# Tuning a minibinder against a phage P2 protein

The target is the uncharacterized 10.2 kDa protein in the GpA 5' region of Escherichia phage P2.

Target sequence: MSIRIEIGERYVVTSDSFQFILHEKKRAESGKNAGQEWLAVVGYYPKLSQLVSGLMHHDILTGSAKSFADLNVQVEQLSKRCSEAFGSYGR

Starting binder sequence: DNESEEEIEELEEEGDELLIEFKEAMKDKGKMKEAKEILKEIREILIKLIKKLKDEKKKETYALILGLFADIFYERFLAQ

A model of the two together, with the target as the first chain:
């Protein structure tokens, strides 16, 4: 069984026989390969709920927020995107 | 009350500076002890802010962020 769910523009969720896999989209910013994309693994999770928590932690740690106010906006936006991505998938 | 507002502004400024330092320390595996200590300071600042703030919306926001940092602390520094 395989799935591919995009969460916003930055993250992709896939699965294998045992677990969900959280990926982050990476893109070359300049040079010969500018615009080229690949997926970097963030983590492996047995349940989607654990993946959502790990995503929140990763996004906080690696995002551009420089203040507690920015973090609040970031978390709210990410929560909305997760709800949109997974709410329709569970049918 | 000017003293309370000044204290809140100072805590927020200190917290924002620590957030930047924390993120930098987390990028370097050789700085995990430093990152752990910075995260403890961030949590203490959030607790103080929650106690001092009168705005219930801001309190809820900081409480949510405190919970997320408590989870990160457990995941990255205690679950090992």
């Amino acid at each position: 069984m395989s799935i591919r769910i995009e969460i916003g523009e930055r993250y992709v969720v896939t699965s294998d026989s045992f677990q969900f896999i959280l990926h982050e989209k990476k893109r070359a910013e300049s040079g010969k390969n500018a615009g080229q994309e690949w997926l970097a693994v963030v983590g492996y999770y047995p349940k989607l709920s654990q993946l959502v928590s790990g995503l929140m932690h990763h996004d906080i740690l690696t995002g551009s927020a420089k203040s507690f106010a920015d973090l609040n906006v970031q978390v709210e936006q990410l929560s909305k995107r997760c709800s949109e991505a997974f709410g329709s998938y569970g049918r | 009350d000017n003293e309370s507002e000044e204290e809140i502004e100072e805590l927020e400024e200190e917290g924002d500076e620590l957030l930047i330092e924390f993120k930098e320390a987390m990028k370097d595996k050789g700085k995990m002890k430093e990152a752990k200590e910075i995260l403890k300071e961030i949590r203490e600042i959030l607790i103080k802010l929650i106690k001092k703030l009168k705005d219930e919306k801001k309190k809820e926001t900081y409480a949510l962020i405190l919970g997320l940092f408590a989870d990160i602390f457990y995941e990255r520094f205690l679950a090992q």

All structures here are computed, so every effect on binding is a prediction, not a measurement.

## Around target F68 and H57

The first design makes the change L46Y in the binder's second helix, where leucine rests against target F68. It is predicted to destabilize the complex. The tyrosine finds no lasting partner, and binder I42 and L49 also lose target F68, suggesting that the larger ring distorts this hydrophobic pocket. The starting sequence remains the best design so far.

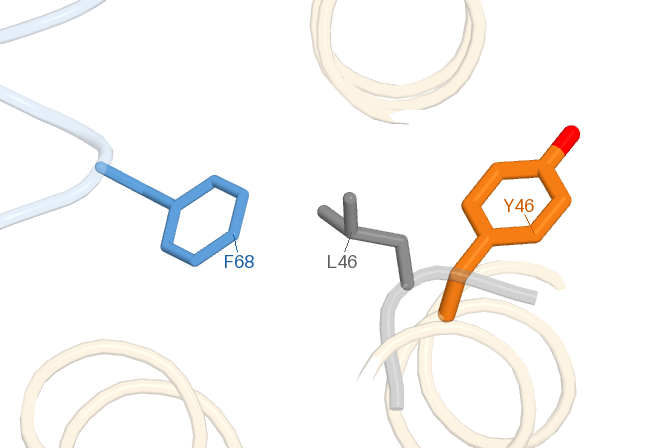
L46Y beside target F68, with the old side chain in gray, the new one in orange and the target in blue. Only one of the repeated predictions is pictured each time, with dashes for its possible hydrogen bonds; the description keeps to bonds found in a majority of the models.

I45F+Y62L alters two binder residues around target F68: I45 in the second helix grazes it, and Y62 in the third lies against it. Predicted binding is essentially unchanged, and neither change is kept. F45 now meets the ring while L62 turns to target N72, so one contact may compensate for the other.

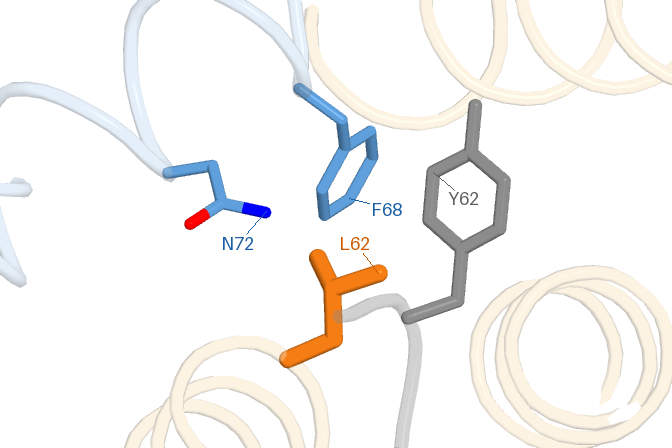
Y62L with target F68 and N72.

In the third helix, K59L+D71I replaces a lysine with no regular target partner and an aspartate at the edge of target H57. The result is a large predicted loss. No reliable bound arrangement emerges, so contacts cannot explain the loss or assign it to either change.

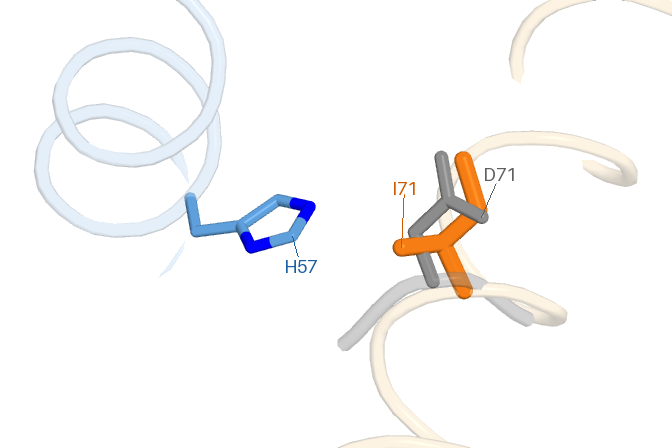
D71I near target H57.

D16E lengthens a first-helix residue that touches target S67 and hydrogen-bonds to the backbone of target F68. The calculation is about indifferent, and D16 stays. Glutamate keeps the contact with target S67 but gives up the hydrogen bond, which therefore seems dispensable.

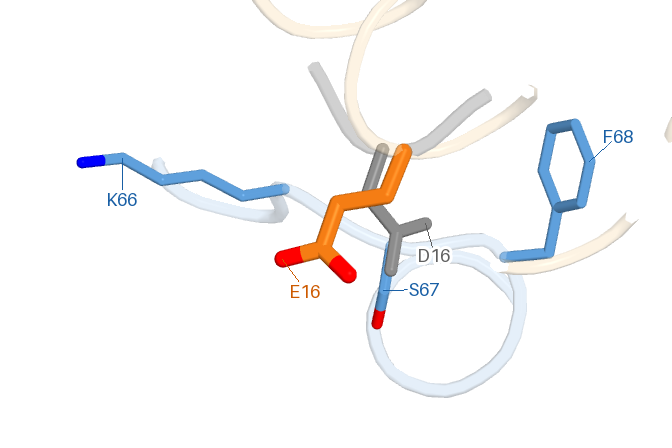
D16E with target K66, S67 and F68.

D16V+Y62E replaces that same aspartate along with the binder tyrosine lying against target F68. The pair is strongly disfavored by the calculation, and the binder cannot be placed with confidence. A charge beside the target's ring could be costly, as could valine against its polar backbone, but the two effects are not separated.

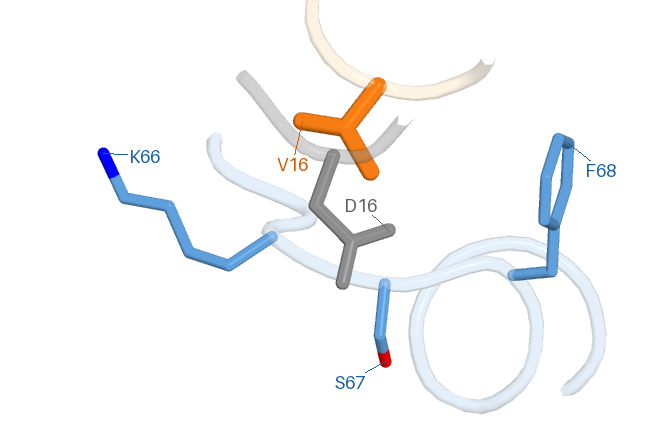
D16V near target K66, S67 and F68.

D71N swaps the binder aspartate that skims target H57 for a neutral amide of similar size. Predicted binding is slightly reduced. N71 hydrogen-bonds to the histidine, but binder L68 and F69 lose target I60, and binder I65 loses target L71. The new polar contact may not repay the lost hydrophobic packing.

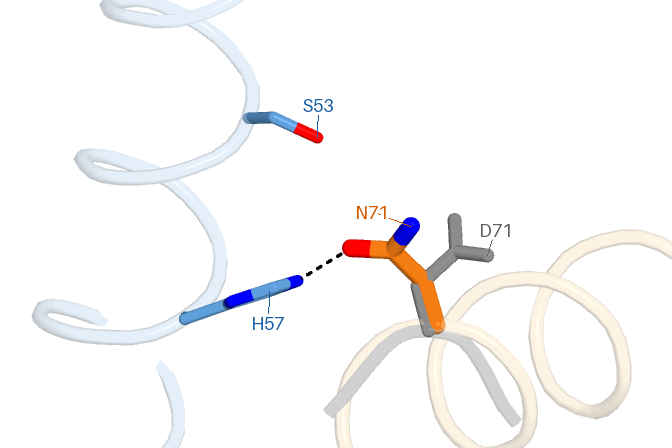
D71N with target S53 and H57.

## Target I60, its neighbors and the K66 loop

M26I+L68S changes a first-helix methionine touching target L61 and a third-helix leucine spanning target I60 and V75. This design is expected to be a weaker binder. I26 makes no sustained contact, S68 only brushes the target, and binder E75 loses its hydrogen bond to target H57. Both new side chains probably fall short of the hydrophobic surface.

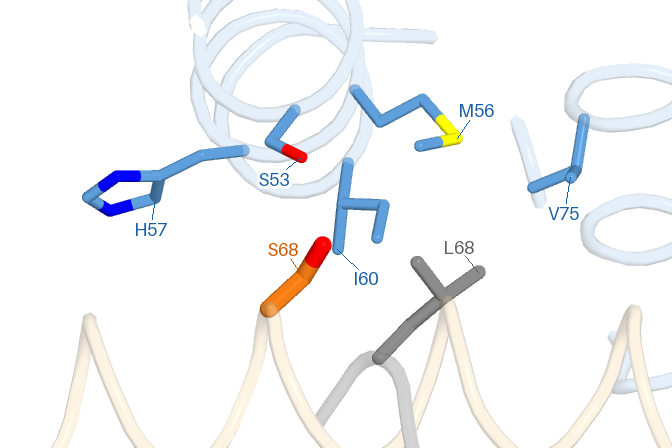
L68S with target S53, M56, H57, I60 and V75.

I20W puts a bulky ring in the first helix, where isoleucine leans on target K66. It is disfavored by the calculation. Tryptophan does not settle on the target, binder L19 also loses target K66, and binder M26 loses target L61. New hydrogen bonds from binder T61 and Y62 apparently cannot make up for the looser fit along this loop.

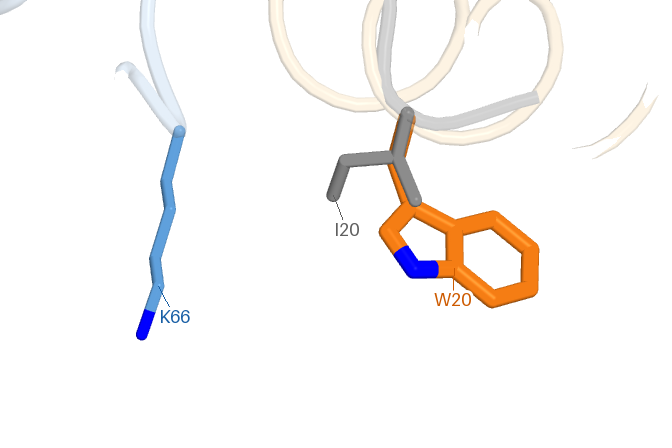
I20W beside target K66.

L68I moves the branch point of the binder side chain between target I60 and V75. Predicted binding is about the same, so leucine is retained. Isoleucine holds on to target I60 and trades target V75 for M56, suggesting that hydrophobic bulk matters more here than exact shape.

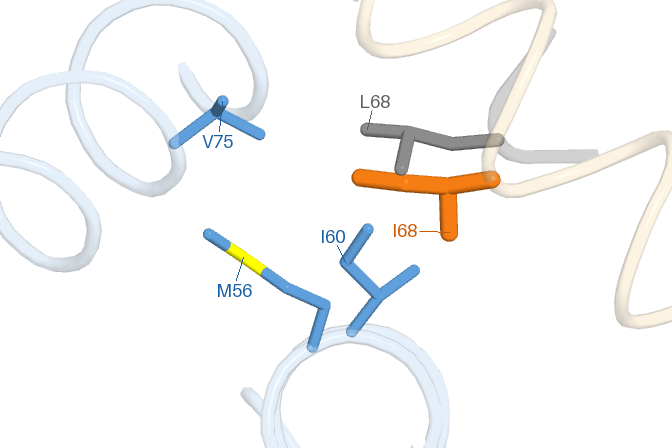
L68I with target M56, I60 and V75.

Late in the third helix, E75Y replaces a glutamate that hydrogen-bonds to target H57. This brings a predicted loss. Tyrosine hardly reaches the histidine, which bonds to binder D71 instead, while binder M26 and L68 lose target L61 and V75, respectively. As with D71N, rearranging the histidine's partners may cost packing elsewhere.

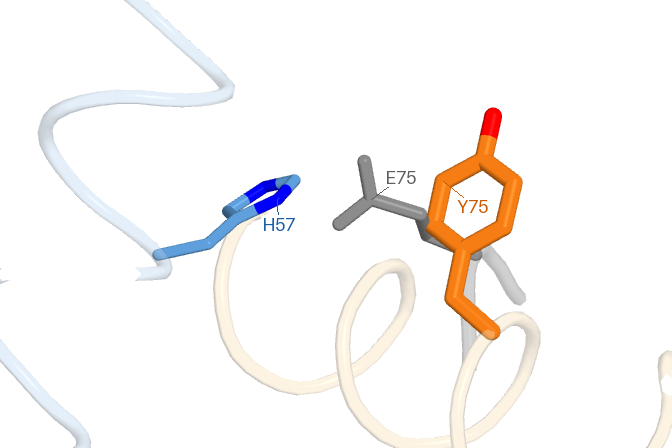
E75Y beside target H57.

I20K+A63P changes the binder isoleucine against target K66 and a third-helix alanine with no persistent target contact. Predicted binding is greatly reduced, and no trustworthy model of the complex results. Proline tends to break helices, and the new lysine could repel target K66. Either or both may be responsible.

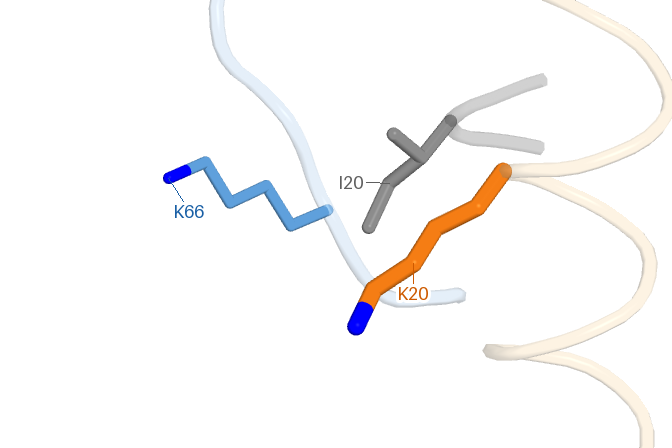
I20K near target K66.

Y62F+I72T removes the hydroxyl from the binder ring against target F68 and shrinks a third-helix residue touching target H57 and I60. The pair is predicted to destabilize the complex. F62 keeps its partner and adds target N72. T72 hydrogen-bonds to target H57, but both it and binder L68 lose target I60. That lost packing is a plausible cause, although neither change is tested alone.

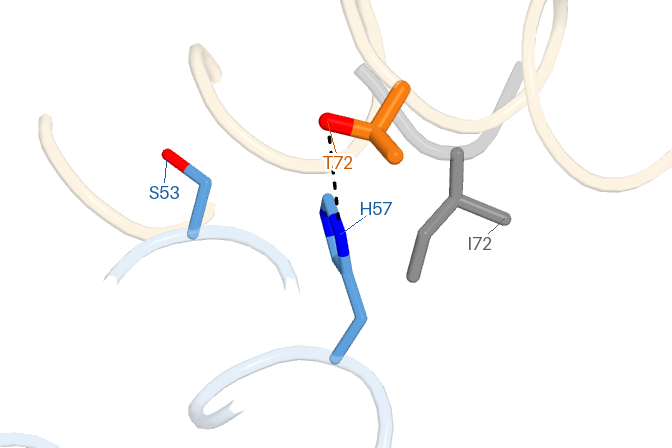
I72T with target S53 and H57, the old binder overlaid on the new pose.

## The target surface from A65 to V75

N2S+G15L alters two first-helix positions: N2 has no settled target contact, and G15 just reaches target F68. The calculation shows no clear preference, and the pair is set aside. L15 presses against the ring, but binder I42 and L46 let go of it, so the added bulk seems merely to replace existing packing.

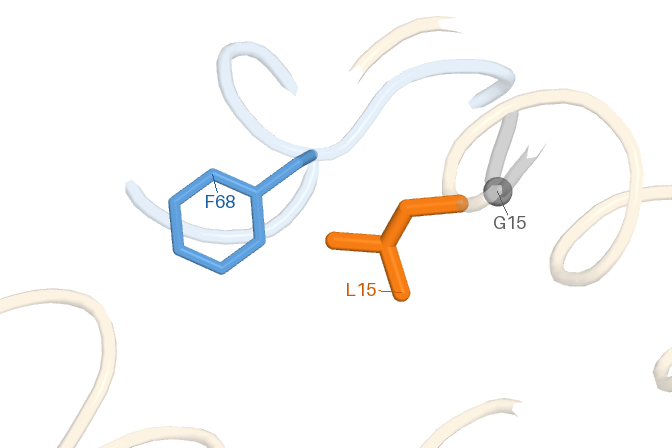
G15L beside target F68.

L19M+I20Q changes neighboring binder residues that both touch target K66, with L19 also meeting target S67 and L71. Predicted binding is reduced. M19 extends its reach to target A65 and F68, and Q20 hydrogen-bonds to the backbone of target K66, while binder F69 loses target I60. The richer local contacts do not explain the result, though the loss at target I60 may contribute.

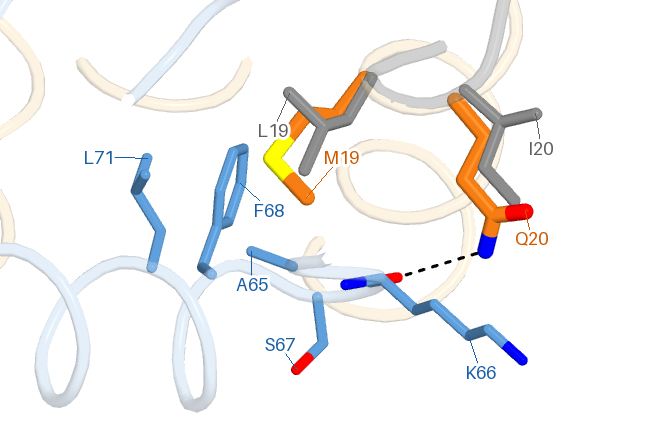
L19M+I20Q with target A65, K66, S67, F68 and L71.

E12D+D16S shortens two first-helix side chains. E12 has no consistent partner, while D16 touches target S67 and bonds to the backbone of target F68. Predicted binding is improved, and this becomes the best design so far. S16 preserves the aspartate's contacts, D12 comes within reach of target F68 and A69, and binder L19, K57 and K58 gain target F68, E76 and N72, respectively. Shorter polar groups may let the binder seat more closely, but the credit belongs to the pair.

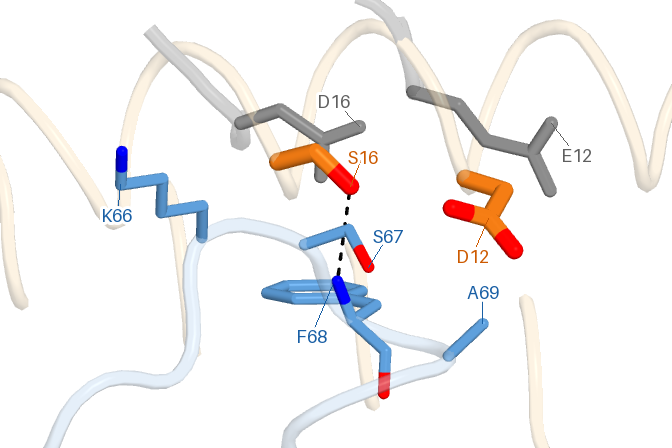
E12D+D16S with target K66, S67, F68 and A69.

On this new background, I65L+R76Q changes the third helix, where I65 sits against target L71 and V75 and R76 lightly touches target L61. The design is expected to be a weaker binder and is dropped. L65 retains only target L71, Q76 stays peripheral, and binder L19 and I45 lose target F68. Isoleucine's shape may fit better, though a role for the lost charge cannot be excluded.

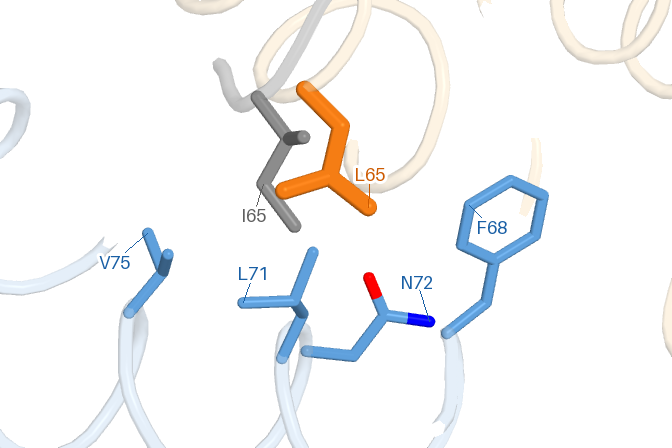
I65L with target F68, L71, N72 and V75.

I45W enlarges a second-helix residue that rests on target F68 in the best design so far. Predicted binding is roughly unchanged, so isoleucine stays. Tryptophan meets the same ring, while the hydrogen bond from binder S16 shifts from the backbone of target F68 to that of target K66. As with phenylalanine earlier, an aromatic side chain appears to be tolerated without clear benefit.

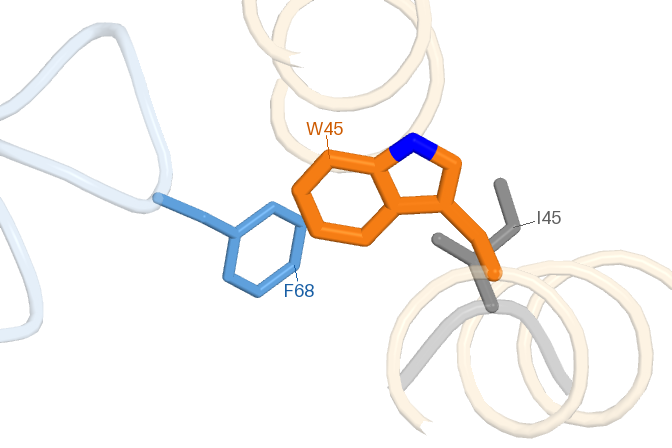
I45W beside target F68.

## Along target L61 and H57

K23L replaces a first-helix lysine that hydrogen-bonds to the backbone of target I60, G63 and A65. There is a slight predicted gain, and the change joins E12D+D16S in the best design so far. Leucine gives up those bonds to lie against target L61, and binder D12 gains a bond to the backbone of target A69. Burying a charge means stripping away its water, so the lysine's bonds may have been worth less than they looked.

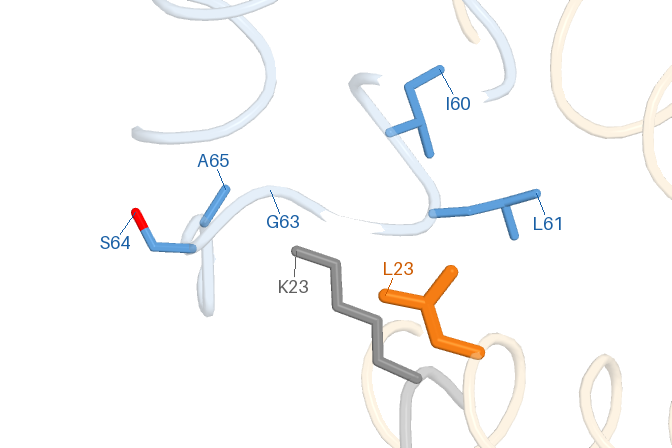
K23L with target I60, L61, G63, S64 and A65.

D71G removes the third-helix side chain that only grazes target H57. It is slightly favored by the calculation and is carried forward. Glycine also makes little contact with the histidine, while binder I65 picks up target N72. Since asparagine here was slightly disfavored and isoleucine was part of a large predicted loss, smaller size is a likelier explanation than loss of charge, although the contacts say little.

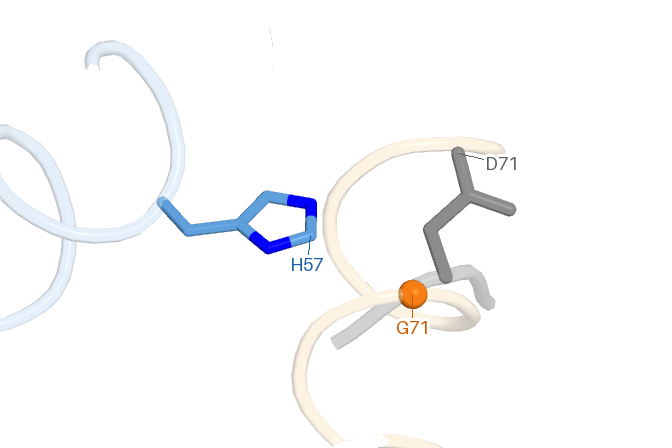
D71G near target H57.

## The interface as a whole

The best design overall carries E12D+D16S+K23L+D71G. It is expected to be a much stronger binder than the starting design, though confidence in its modelled interface is only moderate.

Final binder sequence: DNESEEEIEELDEEGSELLIEFLEAMKDKGKMKEAKEILKEIREILIKLIKKLKDEKKKETYALILGLFAGIFYERFLAQ

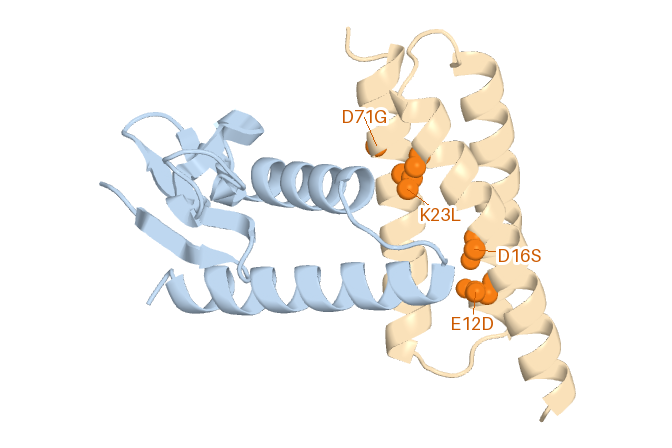
The final complex, with the target in pale blue, the binder in pale orange and E12D+D16S+K23L+D71G as orange spheres.

The predictions favor a largely hydrophobic interface. Binder L19, I42, I45, L46, L49 and Y62 enclose target F68. Binder L64, I65 and F69 cover target L71 and V75, while binder L23, M26, L68 and I72 cover target I60 and L61. These positions are best served by nonpolar or aromatic side chains of about their present size. At the rim, the calculation prefers short polar residues at binder positions 12 and 16, facing the backbone of target F68 and A69, and marginally prefers glycine at binder position 71.

The predictions argue against large rings at binder positions 20, 46 and 75, and against new hydrogen bonds that come at the expense of packing on target I60. Proline within the third helix and a charge at binder position 62 also look risky, although each was tried only alongside another change.